Substitutions in an antibody Fv against a zinc finger SWIM domain-containing protein

The target was a zinc finger SWIM domain-containing protein from Halobacteriales.

Target sequence: MSTTTSYDDALATRPFKHAIDRRDRRALSERLVVLEHGPDVYRVYSEDGTEYLVDIRTPSCTCPDFMYRDADCKHIRRARIEAGEHDLDSLAATVDGTIEKLDDHIANLAAQRAELVRLQRDIDRFGDDA

Starting Fv, numbered sequentially along each chain: VH: QVQLVQSGAEVKKPGASVKVSCKASGYTFTDHFIHWVRQAPGQGLEWMGYIDADDGYTKYAQNFQDRVTMTRDTSISTAYMELSRLRSDDTAVYYCARLGGAGLRGLFLGYWGQGTTVTVSS VL: DIVMSQSPSSLSASVGDRVTITCKSSQSIRIESFGLDYLAWYQQKPGKSPKLLIYWADSLASGVPDRFSGSGSGTDFTLTISSLQPEDFATYYCQQHGKYSTFGQGTKLEIK

All structures, and all gains, losses and neutral effects, were computed estimates rather than measurements.

1. The first trial made heavy-chain Y57S/light-chain S33I. Heavy-chain Tyr57 had rested against target Arg69, and light-chain Ser33 had hydrogen-bonded to target Asp55. With these substitutions applied, binding was expected to weaken, and the starting design was kept. No reliable structure emerged. Lost aromatic packing, or a branched nonpolar group beside a carboxylate, may have been responsible.

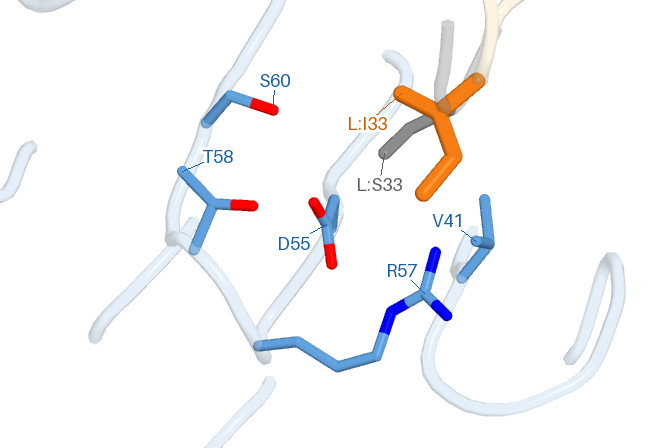
Light-chain S33I near target Asp55 and Ser60, with the old side chain gray, the new one orange and target residues blue. Only one of the repeated predictions is pictured each time, with dashes for its possible hydrogen bonds; the text goes by what most predictions agree on, which may be fewer bonds.

2. Heavy-chain D52W/L99I replaced an aspartate salt-bridged to target Arg69 and a leucine touching target Pro64 and Tyr68. This form was predicted to perform on a par with the best design so far and was not adopted. Heavy-chain Ile99 kept the leucine's partners, while heavy-chain Trp52 only grazed target Arg69. A new hydrogen bond from the heavy-chain Leu107 backbone to target Tyr68 may have offset the losses, which included contacts with target Leu53 and Asp70.

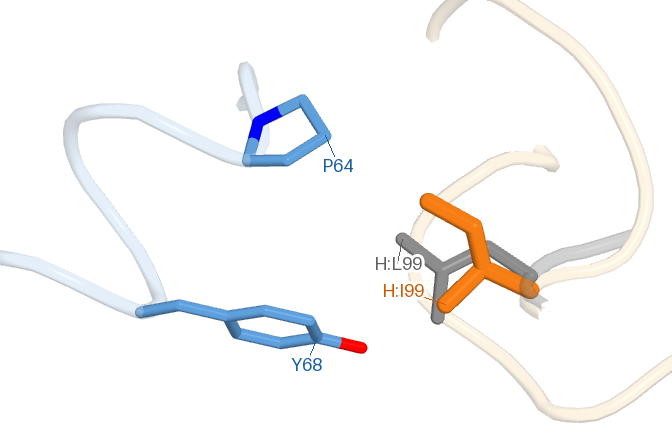
Heavy-chain L99I beside target Pro64 and Tyr68.

3. Heavy-chain F33V/light-chain S33A shortened a residue lying against target Pro64, Tyr68 and Arg69 and removed the hydroxyl bonded to target Asp55. Predicted affinity went sharply down, and the pair was discarded. The complex could not be modelled dependably, but valine probably covered much less of that patch than the phenyl ring had.

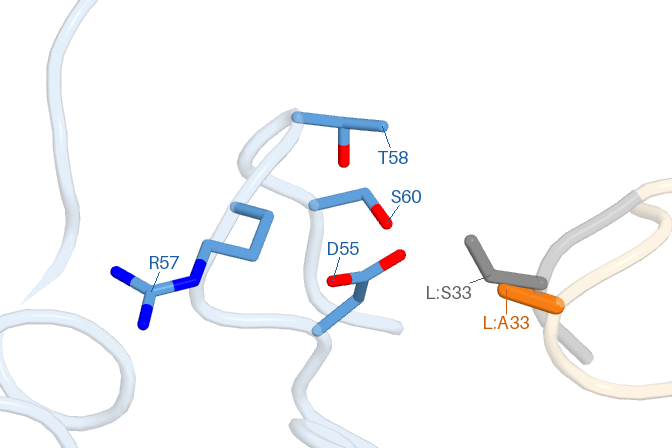
Light-chain S33A with target Asp55, Arg57, Thr58 and Ser60.

4. In heavy-chain D52Y/light-chain L36W, the original aspartate had paired with target Arg69 and the leucine had brushed target Leu53. The calculation suggested that this variant might well bind less tightly than the best design so far, and it was dropped. Its placement was uncertain. Since tryptophan had been tolerated at heavy-chain position 52, the added light-chain bulk was a plausible cause, though it was not tested separately.

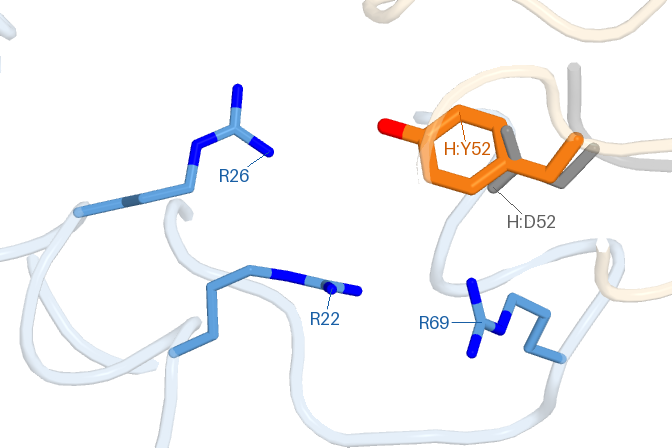
Heavy-chain D52Y among target Arg22, Arg26 and Arg69.

5. Light-chain F34T/K99R altered a phenylalanine spanning target Val41, Leu53 to Asp55 and Ser60 to Thr62, and a lysine salt-bridged to target Asp70. The pair was predicted to weaken binding and was set aside. The new contacts could not be assigned. Arginine preserved the positive charge, so the likelier cost was a threonine too small to replace the ring.

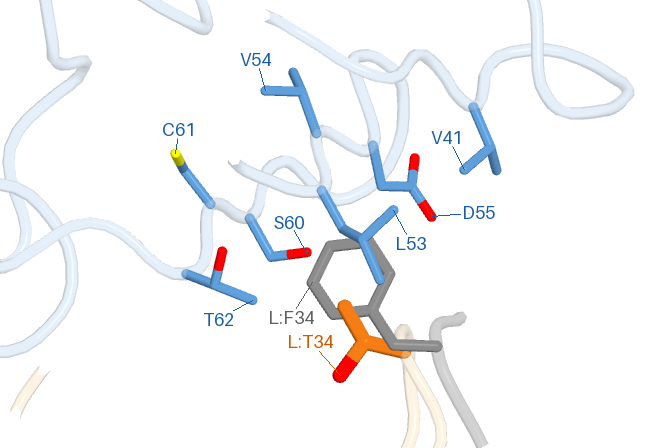
Light-chain F34T at the target patch around Val41, Leu53 and Thr62.

6. Heavy-chain F33Y/light-chain Y38F added a hydroxyl to the ring touching target Pro64, Tyr68 and Arg69, and removed one from the ring touching target Met67. Computed affinity was essentially unchanged, so the starting design stayed. Both rings kept their partners, and heavy-chain Tyr33 gained a hydrogen bond to target Asp65 amid small shifts elsewhere. The rings appeared to matter more than their hydroxyls.

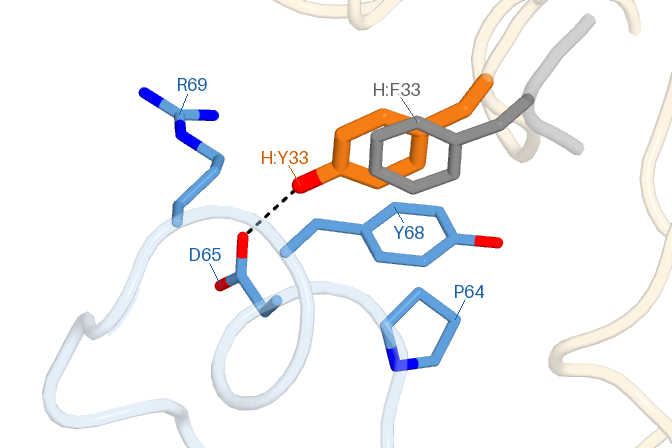
Heavy-chain F33Y with target Pro64, Asp65, Tyr68 and Arg69.

7. Heavy-chain D55Y/light-chain S33D replaced another aspartate paired with target Arg69, along with the serine bonded to target Asp55. With both applied, binding was expected to weaken greatly, and neither was retained. No trustworthy arrangement was found. Electrostatics offered a possible explanation, since the pair removed an attraction and introduced a carboxylate near an acidic target residue.

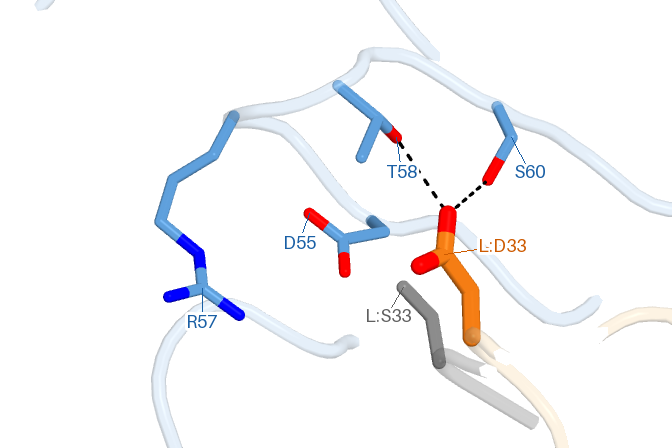
Light-chain S33D near target Asp55, Arg57 and Ser60.

8. Heavy-chain D55H/light-chain K99R changed residues that had formed salt bridges with target Arg69 and Asp70, respectively. This form was predicted to perform worse than the best design so far and was rejected. Its geometry remained unresolved. Histidine could not supply the aspartate's negative charge, although the arginine, shared with trial 5, may also have contributed.

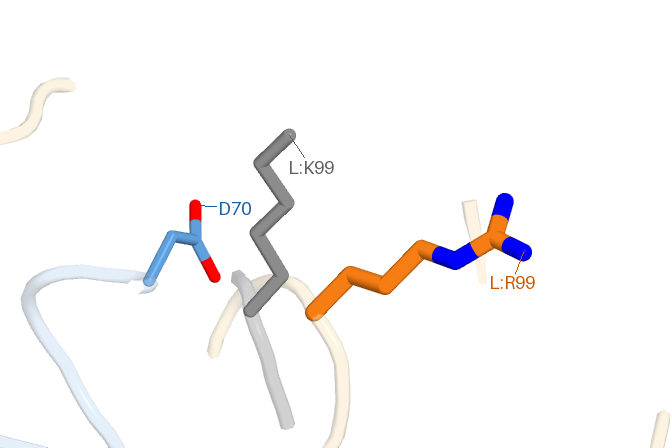
Light-chain K99R near target Asp70, with the variant laid onto the earlier design's pose.

9. Heavy-chain D55T/light-chain S33E again replaced the aspartate facing target Arg69 and the serine facing target Asp55. Predicted affinity went down, and the starting design stood. Without a dependable structure, the explanation was tentative: neutral threonine could not form a salt bridge, and glutamate may have been repelled by the target aspartate.

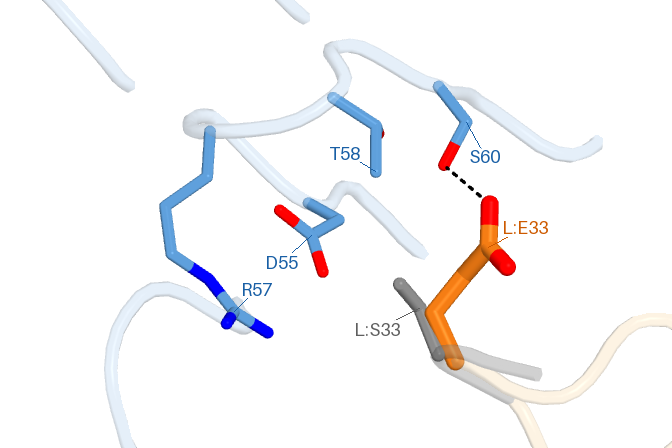
Light-chain S33E beside target Asp55, Thr58 and Ser60.

10. Light-chain L36I/Y38W exchanged a leucine at the edge of target Leu53 and a tyrosine against target Met67. By prediction, the variant might well bind as tightly as the best design so far, and it was not carried forward. Light-chain Ile36 made no persistent contact, while light-chain Trp38 reached target Tyr68 as well as Met67. Gains around these residues may have been cancelled by losses elsewhere, at target Leu53 and Asp70.

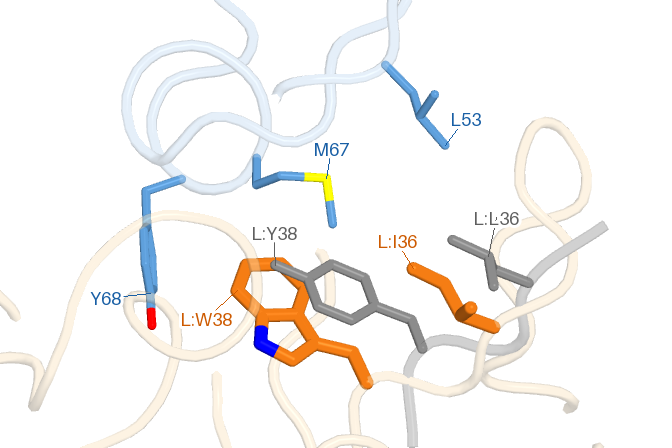
Light-chain L36I/Y38W with target Leu53, Met67 and Tyr68.

11. In heavy-chain Y50A/D55N, the original tyrosine had lain against target Tyr68 and hydrogen-bonded to its backbone, while the aspartate had paired with target Arg69. The substitutions were predicted to weaken binding and were discarded. No clear binding mode emerged. Alanine lacked the ring, and asparagine kept the aspartate's shape without its charge, so either could have caused the decline.

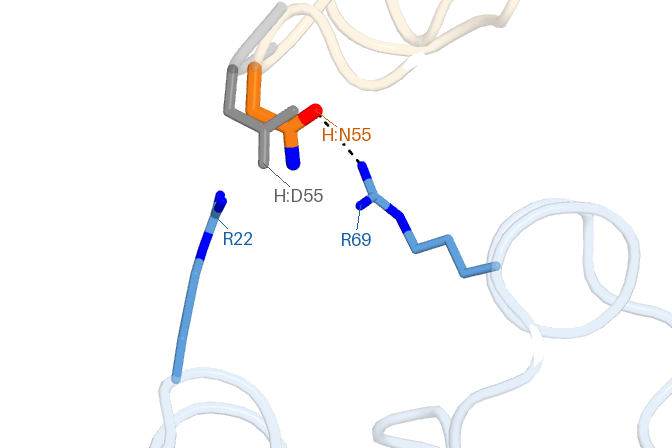
Heavy-chain D55N near target Arg22 and Arg69.

12. Heavy-chain F33L/L107K replaced the ring contacting target Pro64, Tyr68 and Arg69 and a leucine contacting target Thr62, Pro64 and Met67. Computed affinity was greatly reduced, and the pair was dropped. The variant could not be placed reliably. Burying lysine on a largely nonpolar patch was probably costly, and heavy-chain position 33 had again lost its aromatic ring.

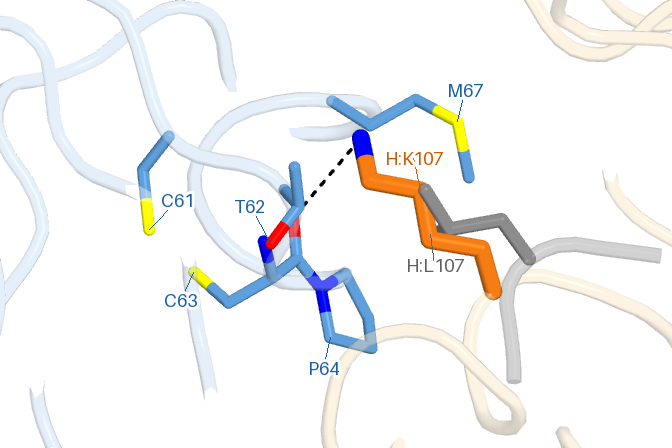
Heavy-chain L107K beside target Thr62, Pro64 and Met67.

13. Heavy-chain D55Q/light-chain F34Y changed the aspartate paired with target Arg69 and the phenylalanine seated among target Val41, Leu53 and Cys61. With these in place, binding was expected to weaken markedly, and neither was kept. The contacts were uncertain. Besides the lost charge, the phenylalanine's site may have had no room for a hydroxyl.

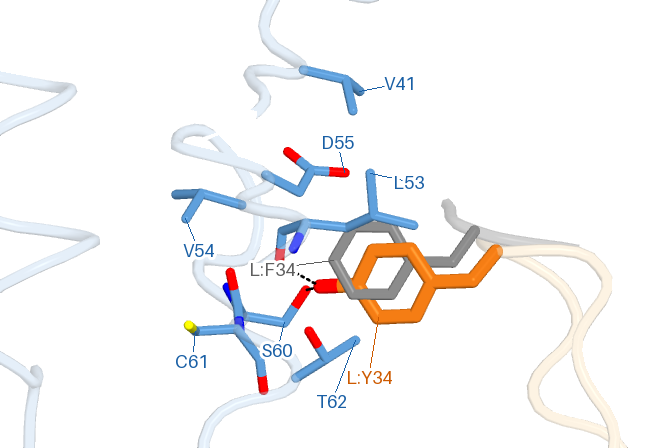
Light-chain F34Y among target Val41, Leu53, Asp55 and Cys61.

14. In heavy-chain A102G/light-chain I31L, the alanine had touched target Thr50 and the isoleucine had scarcely reached target Met67. This form was predicted to perform better than the best design so far and replaced it. Light-chain Leu31 now packed against target Met67, while heavy-chain Gly102 only skimmed target Thr50. Leucine's branching may have suited the methionine better, or glycine may have relaxed the loop; the trial did not separate these effects.

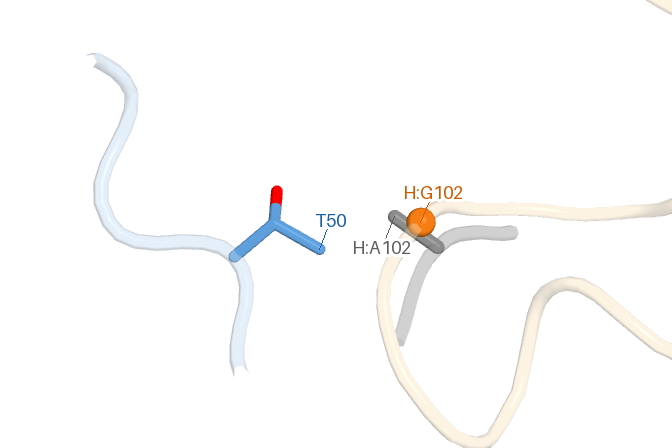
Heavy-chain A102G next to target Thr50.

15. Heavy-chain Y57R/G102R replaced the tyrosine against target Arg69 and the new glycine near target Thr50. Predicted affinity fell steeply, so the trial 14 design was retained. No credible complex was obtained. Heavy-chain Arg57 may have repelled target Arg69, and a long side chain at heavy-chain position 102 may have crowded the loop.

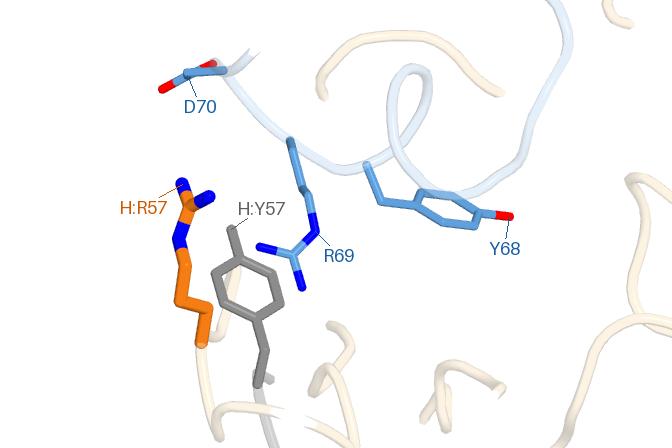
Heavy-chain Y57R with target Tyr68, Arg69 and Asp70.

16. Heavy-chain G101T/light-chain I29L changed residues that had no lasting contact with the target. Modelling indicated that the variant might well bind more tightly than the best design so far, and it was adopted. Heavy-chain Thr101 met target Asp48, while light-chain Leu29 still made no stable contact. The backbones of heavy-chain Gly102 and Gly103 formed hydrogen bonds to target Thr50 and the target Glu51 backbone, respectively, and heavy-chain Leu104 traded target Thr62 for Glu51. Threonine may have steadied the glycine-rich loop along this target strand, although an indirect light-chain contribution remained possible.

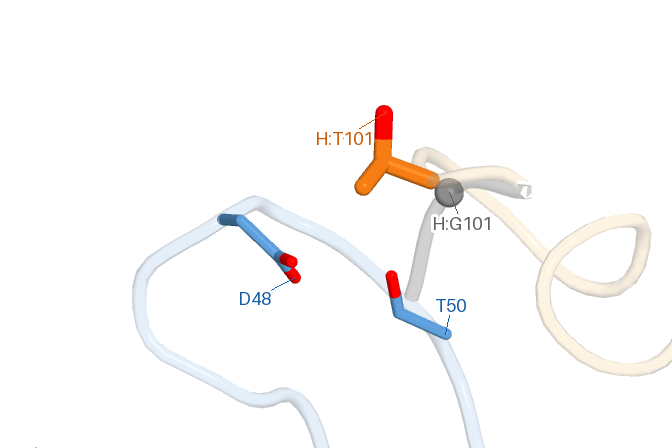
Heavy-chain G101T near target Asp48 and Thr50, with the old binder laid onto the new pose.

17. Light-chain S33Q/H97A replaced the serine bonded to target Asp55 and a histidine that had packed against and hydrogen-bonded to target Tyr68. The pair was predicted to strengthen binding and was kept. Light-chain Gln33 touched and hydrogen-bonded to target Ser60 instead, while light-chain Ala97 hardly reached target Tyr68. Heavy-chain Leu107 gained contact with that tyrosine and lost target Thr62, and heavy-chain Leu104 left target Leu53. Either the longer neutral amide or repacking around the tyrosine could have explained the gain.

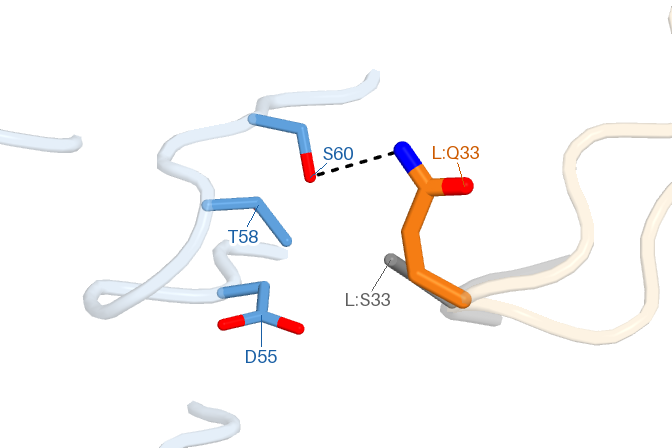
Light-chain S33Q with target Asp55, Thr58 and Ser60.

The overall best design, from trial 17, carried heavy-chain G101T/A102G and light-chain I29L/I31L/S33Q/H97A. It was predicted to bind far better than the starting design, and its interface was modelled with confidence.

Final sequence: VH: QVQLVQSGAEVKKPGASVKVSCKASGYTFTDHFIHWVRQAPGQGLEWMGYIDADDGYTKYAQNFQDRVTMTRDTSISTAYMELSRLRSDDTAVYYCARLGTGGLRGLFLGYWGQGTTVTVSS VL: DIVMSQSPSSLSASVGDRVTITCKSSQSLRLEQFGLDYLAWYQQKPGKSPKLLIYWADSLASGVPDRFSGSGSGTDFTLTISSLQPEDFATYYCQQAGKYSTFGQGTKLEIK

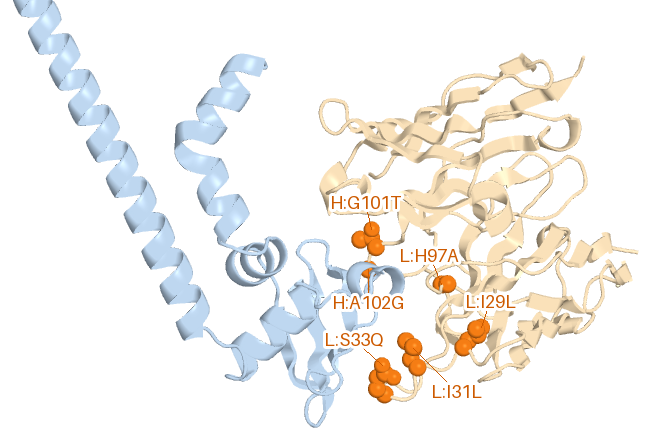
The whole final complex, with the target pale blue, the binder pale orange and side chains that differ from the start as orange spheres.

The predictions favored aromatic and aliphatic packing around target Pro64, Met67 and Tyr68. This meant an aromatic ring at heavy-chain position 33 and light-chain position 38, tyrosine at heavy-chain 50, leucine or isoleucine at heavy-chain 99, and leucine at heavy-chain 107 and light-chain 31. Heavy-chain His35 and Lys59, never varied, added hydrogen bonds to target Tyr68. Light-chain Phe34 covered the patch around target Leu53, and variants with threonine or tyrosine there both fared worse.

Opposite target Arg22, Arg26 and Arg69, the predictions favored heavy-chain Tyr57 and an acidic cluster of heavy-chain Asp52, Asp54 and Asp55. Every variant lacking heavy-chain Asp55 fared worse, whereas heavy-chain Asp52 was replaceable in one pairing. They also favored threonine followed by glycine at heavy-chain 101 and 102, with that loop's backbone bonded to target Thr50 and Glu51, and a neutral polar residue at light-chain 33, preferably glutamine together with light-chain Ala97.

Because substitutions always came in pairs, these preferences remained inferences. On that basis, the features to avoid were nonaromatic residues at heavy-chain 33, loss of negative charge at heavy-chain 55, positive charges at heavy-chain 57, 102 or 107, and acidic or nonpolar side chains at light-chain 33.